# Side-chain swaps in a minibinder for a Barnesiella DUF4252 domain-containing protein

Target, the DUF4252 domain-containing protein from Barnesiella: MKTKILLAALVLLGSTSTLLAGNCIDKLSRSITRLPNVEKVTLTPLVLNLIKPFSPEMKGINSMNILNAEELAATDYNQLKKLLNQCNDNGYETLVSTNEEDEMARILMKIEKEKIREIVIISLEKDEVSFIRIKGAIDPEQLNAIIENNK

Starting binder: MKELIKKYSKEIEEALKKGDIKEAQKILLEAMKVLDKKIKNDRDLIHFLIFFLRYPAKIINSQ

Predicted structure:
């Protein structure tokens, strides 16, 4: 049920947003990138093109940027929490939003011209933040097919 | 879920430290089988997605 609801929301919510650099997701990404112990993993279009012929689930993905930082100082946690709480009306569709005492998390999608242009996954805890930004032109029907085949 | 992810994360990190890509891939496949069955809510789903996007990307970049 929950997975089907997430996919149905994709189909029904056409993107009306064409936001440029400077949105709050960009601000959040920059803030995490500046953390002293951040781990950065980037899959470039070149690397992704080398693996796509053998990984059809990667079709439409052009890049992936993965940020992880552990042992957050309390000031960094509070700043990131503030940025995340203030990041509404950001031009992304929210698929999942959780706000628990010990964790804030989001799955966001940017849909433009009936293609998924970005998927953003964020998890913020007192001592750890994870941020993943996938860019491309992903067909929503492809995502449905992947879920159907994994049942 | 979170404790199992921490366990598998440490094992993969140690394998990558040693340059043992095959061991890292083996641990990742085992983790996929175990963790997929333990998703109970949206919080578990998010941690599952982060794990399975992060560690394959690290393995790819380590080659």
């Amino acid at each position: 049920m929950k997975t089907k609801i997430l996919l149905a929301a994709l189909v029904l919510l056409g993107s009306t947003s064409t936001l440029l650099a400077g949105n709050c997701i960009d601000k959040l990404s920059r803030s995490i990138t500046r953390l002293p112990n951040v781990e950065k993993v980037t899959l470039t279009p070149l690397v992704l093109n080398l693996i796509k012929p053998f990984s059809p689930e990667m079709k439409g993905i052009n890049s992936m940027n993965i940020l992880n930082a552990e042992e957050l100082a309390a000031t960094d946690y509070n700043q990131l929490k503030k940025l995340l709480n203030q990041c509404n009306d950001n031009g992304y569709e929210t698929l999942v939003s959780t706000n628990e005492e010990d964790e804030m998390a989001r799955i966001l999608m940017k849909i433009e011209k009936e293609k998924i242009r970005e998927i953003v996954i964020i998890s913020l805890e007192k001592d750890e933040v994870s941020f993943i930004r996938i860019k491309g032109a992903i067909d929503p029907e492809q995502l449905n097919a992947i879920i159907e085949n994994n049942k | 879920m979170k404790e199992l992810i921490k366990k598998y994360s440490k094992e993969i990190e140690e394998a990558l430290k040693k340059g043992d890509i095959k061991e890292a891939q083996k641990i990742l496949l085992e983790a996929m089988k175990v963790l997929d069955k333990k998703i109970k809510n949206d919080r578990d789903l998010i941690h599952f997605l982060i794990f399975f996007l992060r560690y394959p990307a690290k393995i790819i970049n380590s080659q």

Every structure and every change in binding described here was computed, not measured.

## The C-terminal half of binder helix 3

The first variant combined p.Leu53Gly and p.Asn61His, and the model output was impaired binding. In the binder's third helix, Leu53 had rested against Met64, Ile132 and Ile134 on the target's strands, a nonpolar patch that glycine could only graze. His61 lay against target Val41 but lacked the hydrogen bond Asn61 had made to the backbone of target Thr42. Either loss could have mattered, and the starting design was kept.

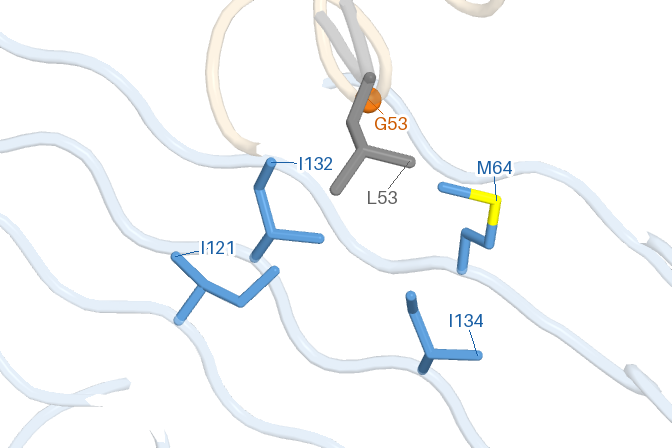
The p.Leu53Gly swap near target Met64, Ile132 and Ile134, with the old side chain gray, the new one orange and target residues blue. Only one of the repeated predictions is pictured each time, with dashes for its possible hydrogen bonds; the text goes by what most predictions agree on, which may be fewer bonds.

In the predictions, pairing p.Leu53Ile with p.Arg54Met appeared to compromise binding severely, and the binder could not be placed reliably. Its Arg54 had formed a salt bridge with target Glu39, lain against Ile66 and hydrogen-bonded to Asn68. Methionine keeps a long chain but lacks the charge and hydrogen-bond donors. Isoleucine also differs from leucine in shape, so the blame could not be assigned.

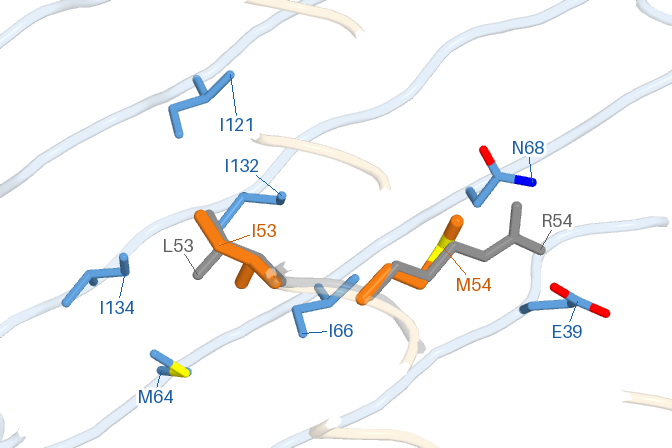
The p.Leu53Ile and p.Arg54Met swaps, with target Glu39, Met64, Ile66, Asn68 and Ile132.

Together, p.Arg43Pro and p.Arg54Tyr likely made a far looser binder than the best design so far. Again no trustworthy complex emerged. Binder Arg43, early in helix 3, had formed salt bridges with target Glu100, Asp102 and Glu103. This variant thus removed positive charge opposite two acidic sites, and proline may also have disturbed the helix.

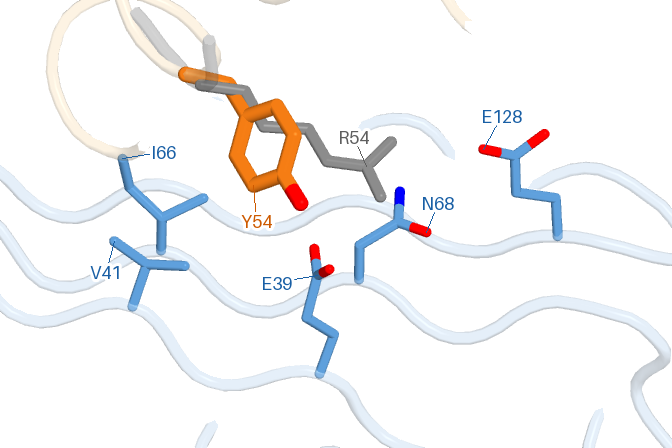
The p.Arg54Tyr swap, with the variant laid onto the earlier design's pose beside target Glu39, Ile66 and Asn68.

For the variant with p.Leu49Trp and p.Asn61Ile, the predicted strength of binding stayed about the same. Binder Leu49 had leaned on target Ile121, whereas the larger tryptophan only brushed Ile121 and Asn150. Ile61 traded the backbone hydrogen bond for contact with target Val41, and binder Ile60 reached target Ile51. Neither swap was kept. Unless gains masked losses, that hydrogen bond was dispensable, which would point to Leu53 as the costlier loss in the first variant.

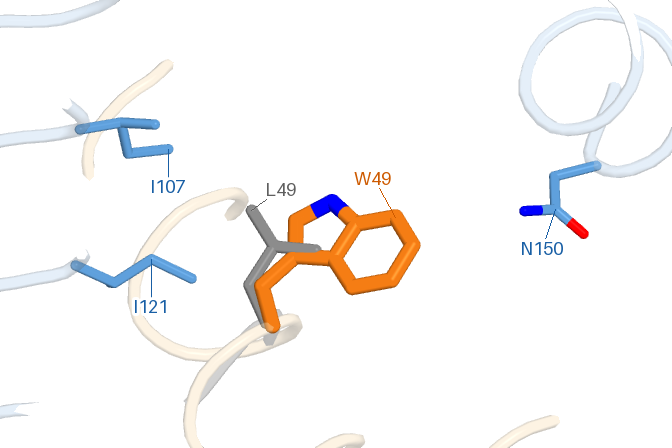
The p.Leu49Trp swap, with target Ile107, Ile121 and Asn150.

The model output for p.Ala57Gly was greatly impaired binding, with the binder's position left uncertain. Its Ala57 had set a methyl group against target Leu43. Glycine removes that group and makes a helix more flexible, so both the local fit and the helix itself may have suffered.

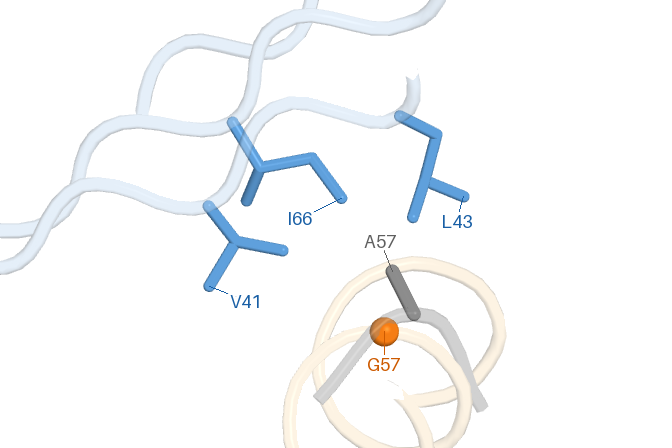
The p.Ala57Gly swap, with target Val41, Leu43 and Ile66.

## The nonpolar face of helix 3

According to the calculation, p.Ile46Val appeared to boost binding. Binder Ile46 had touched Val96, Ala105 and Ile107 on the target's strands, and valine, one carbon smaller, kept only Ala105 and Ile107. The contacts alone did not explain the gain, though a shorter side chain may have let the helix settle more comfortably. This variant became the best design so far, and Val46 was carried forward.

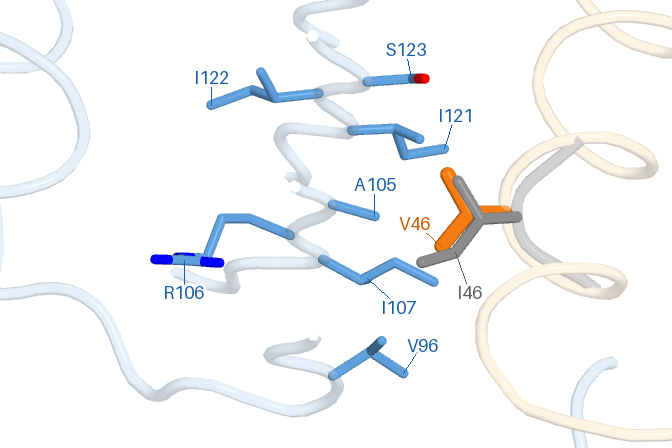
The p.Ile46Val swap, with target Val96, Ala105 and Ile107.

Adding p.His47Ile and p.Leu53Ala likely made the binder much looser than the best design so far. Its His47 had lain against target Glu103 and hydrogen-bonded to it, while isoleucine, unable to make that bond, merely skimmed target Ser123. Ala53 retained target Ile132 but no longer reached Met64 or Ile134. A polar link and nonpolar coverage were lost together, so their costs could not be separated.

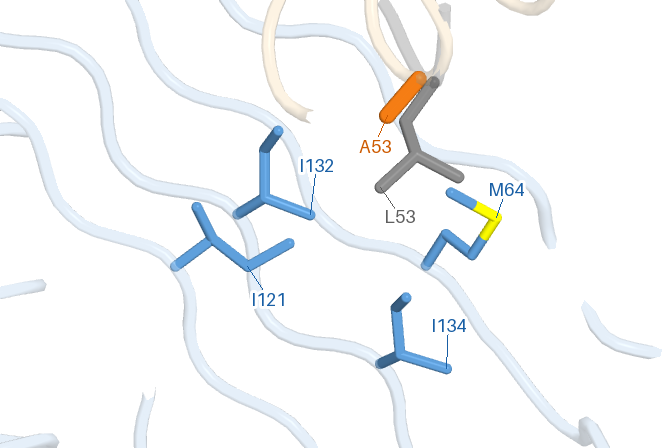
The p.Leu53Ala swap, with target Met64, Ile132 and Ile134.

With p.Ile50Leu, the computed strength of binding shrank. Both side chains, in the middle of binder helix 3, met target Ile121, Ser130 and Ile132, so the contacts offered no explanation. Isoleucine branches closer to the backbone than leucine, and that shape may have suited the strand surface better.

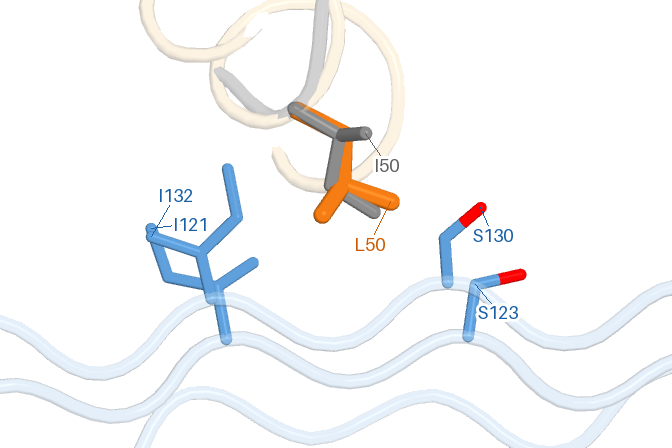
The p.Ile50Leu swap, with target Ile121, Ser130 and Ile132.

For p.Ala57Met, the model reported heavily impaired binding. Methionine kept alanine's contact with target Leu43 and added Ile51 and Ile66, but its neighbours paid: binder Lys58 no longer lay against target Glu39 and Val41, and binder Ile60 left target Leu43. The longer chain probably propped the helix away. Taken with the glycine variant, this suggested a space suited to one methyl group.

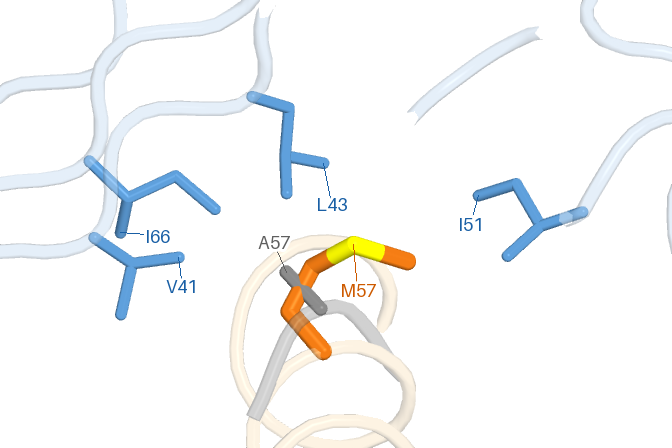
The p.Ala57Met swap, with target Leu43, Ile51 and Ile66.

## Charged positions and their neighbours

On its own, p.Arg43Ala appeared to weaken predicted binding sharply. In the best design so far, Arg43 formed salt bridges with target Glu100 and Glu103, whereas alanine made only glancing contact with Thr98. Farther along the helix, binder Lys58, Ile60 and Asn61 lost contacts too, although binder Arg54 gained a salt bridge with target Glu128. The Arg43 charge pairs therefore seemed to help seat the whole helix.

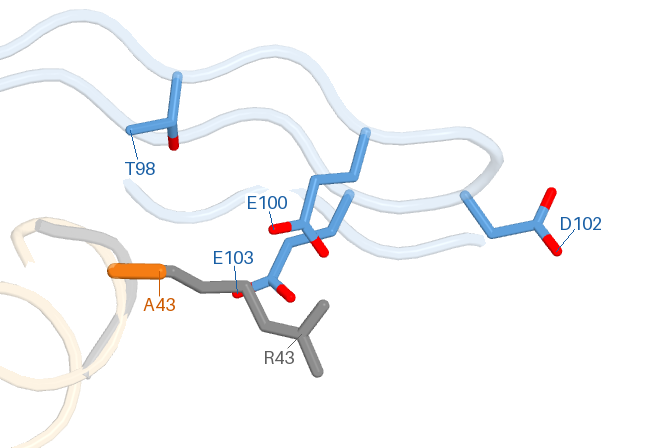
The p.Arg43Ala swap, with target Thr98, Glu100 and Glu103.

The combination of p.Arg54Trp and p.Ile60Phe was expected to make a far looser binder. Trp54 covered target Glu39, Val41, Ile66 and Asn68, but without arginine's salt bridge or hydrogen bond. Phe60 met target Val47 in place of Leu43, and binder Lys58 lost its close fit against target Glu39 and Val41. Aromatic bulk apparently did not make up for these losses, though neither swap was tried alone.

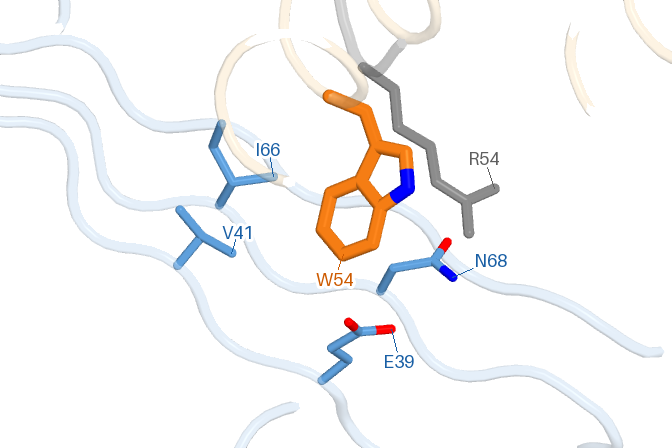
The p.Arg54Trp swap, with target Glu39, Val41, Ile66 and Asn68.

For the variant with p.Ile39Ser and p.Ile50Phe, the modelled strength of binding fell steeply, and no dependable arrangement was found. Binder Ile39 sat in a loop without steady target contact, so serine might have acted through the binder's own fold. At position 50, where even leucine had fared worse, a rigid ring may have fitted poorly against target Ile121, Ser130 and Ile132.

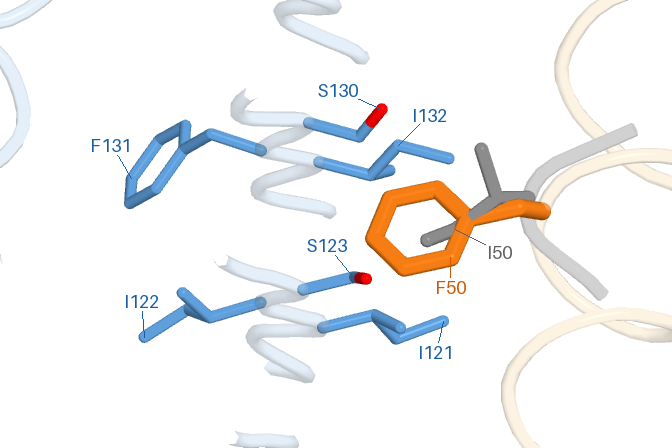
The p.Ile50Phe swap, with target Ile121, Ser130 and Ile132.

The model output for p.Glu13Asp with p.Asp42Ser was severely impaired binding, with no clear placement of the binder. Its Glu13, in helix 1, had sat near the like charge of target Glu39, and aspartate kept that charge on a shorter chain. Binder Asp42 had rested against target Val96. Aspartate near the start of a helix often stabilizes it, so serine may have weakened helix 3, but the two swaps could not be disentangled.

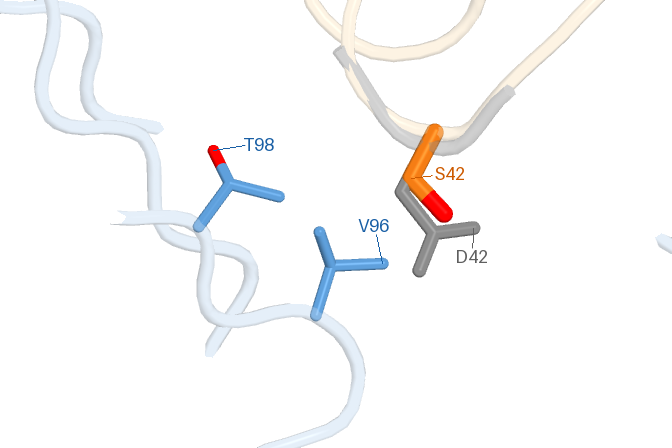
The p.Asp42Ser swap, with target Val96 and Thr98.

In the modelling, p.Asp36Ser appeared to compromise binding badly. Asp36, in binder helix 2, had only grazed target Asn149 and Asn150. With serine there, the binder shifted on the target: Ser36 hydrogen-bonded to target Asn68, while binder Arg54 lost its own bond to Asn68 and its contact with target Ile66. The new bond seemingly belonged to a poorer arrangement, though the contacts did not reveal why the binder moved.

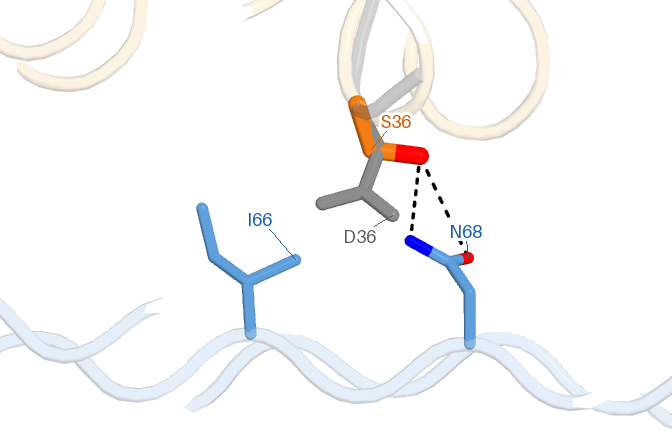
The p.Asp36Ser swap, with the old binder laid onto the new pose beside target Ile66 and Asn68.

By itself, p.Asp42Trp likely made a much looser binder than the best design so far, and the model could not settle on a complex. Nonpolar target Val96 might have seemed a natural partner for tryptophan. Yet both small serine and bulky tryptophan had now appeared in poorly ranked variants, which suggested that aspartate's charge or its support of the helix mattered more than size.

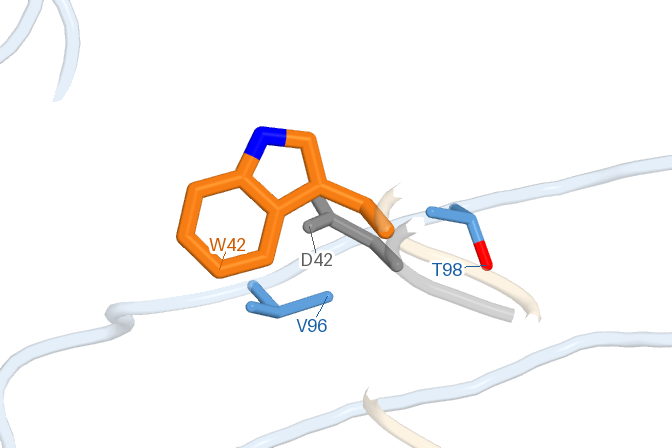
The p.Asp42Trp swap, with target Val96 and Thr98.

## Helix 3 across the target's helices and strands

For the variant with p.Pro56Phe and p.Ile60Val, the predicted strength of binding grew. Binder Pro56 had made no steady target contact, whereas phenylalanine nestled against target Leu43 on a strand and Ile51 and Met58 in helices. Val60 kept target Leu43 and added Ile51, while binder Leu53 gave up target Ile134. Covering this nonpolar patch and removing a proline from within the helix were both plausible benefits, but neither swap could be credited alone. Both joined Val46 in the best design so far.

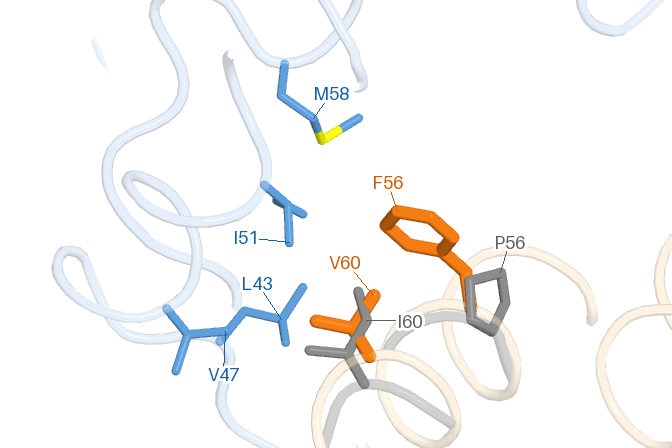
The p.Pro56Phe and p.Ile60Val swaps, with target Leu43, Val47, Ile51 and Met58.

The model output for p.Asp42Lys with p.Arg54Leu was greatly impaired binding, without a credible complex. Lysine reversed the binder's charge beside target Val96, and leucine could not reproduce arginine's polar links to target Glu39 and Asn68. Either could have been responsible, as earlier variants at both positions had also fared badly. Neither swap was kept.

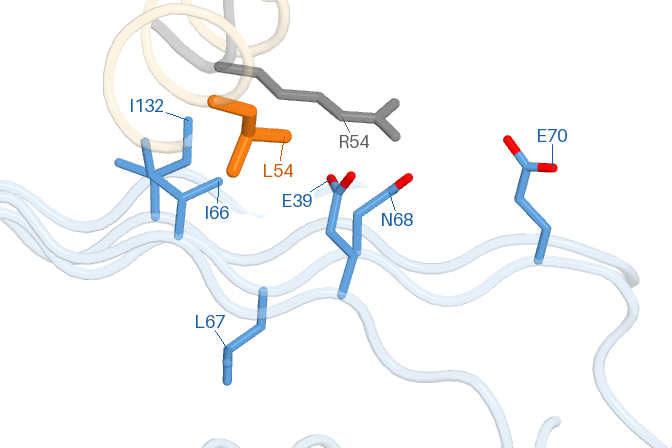
The p.Arg54Leu swap, with the variant laid onto the earlier design's pose beside target Glu39, Ile66 and Asn68.

## The interface as a whole

The best design overall carried p.Ile46Val, p.Pro56Phe and p.Ile60Val. It was predicted to bind far better than the starting design, and its interface was modelled with confidence.

Final binder: MKELIKKYSKEIEEALKKGDIKEAQKILLEAMKVLDKKIKNDRDLVHFLIFFLRYFAKIVNSQ

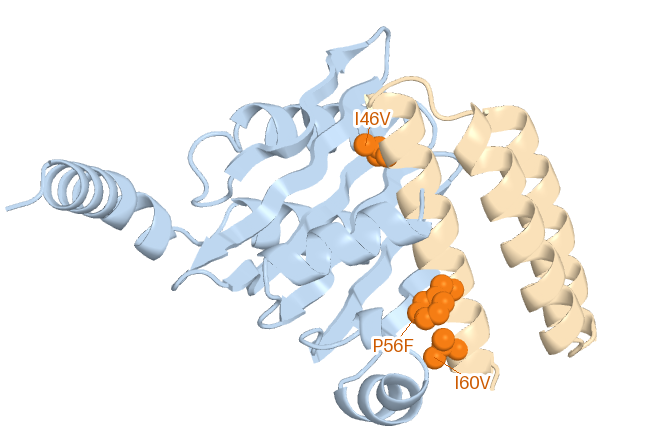
The final complex, with the target pale blue, the binder pale orange and the side chains that differ from the start as orange spheres.

The predictions favored a binder whose third helix laid well-fitted nonpolar side chains across the target's strands. That meant valine at binder position 46 against target Ala105 and Ile107, isoleucine at 50 against Ile121 and Ile132, and alanine at 57 against Leu43. Leucine at 53 seemed preferred over target Met64 and Ile132, although it was never swapped alone. Binder Phe56 and Val60, as a pair, extended this face over target Leu43, Ile51 and Met58.

Around that face, the predictions favored polar partners for the target's acidic residues. The clearest case was binder Arg43 opposite target Glu100 and Glu103. Binder Arg54 opposite Glu39 and Asn68, and His47 opposite Glu103, were supported only by double swaps. Binder Asp36 and Asp42 were best retained despite their modest contacts, while positions 49 and 61 seemed more tolerant.

The changes to avoid, by these predictions, were stripping the arginines of their charge, replacing either of those aspartates, putting glycine on the binding face, reshaping position 50 and crowding position 57. Added bulk was favored only where it met uncovered nonpolar surface without displacing the rest of the helix.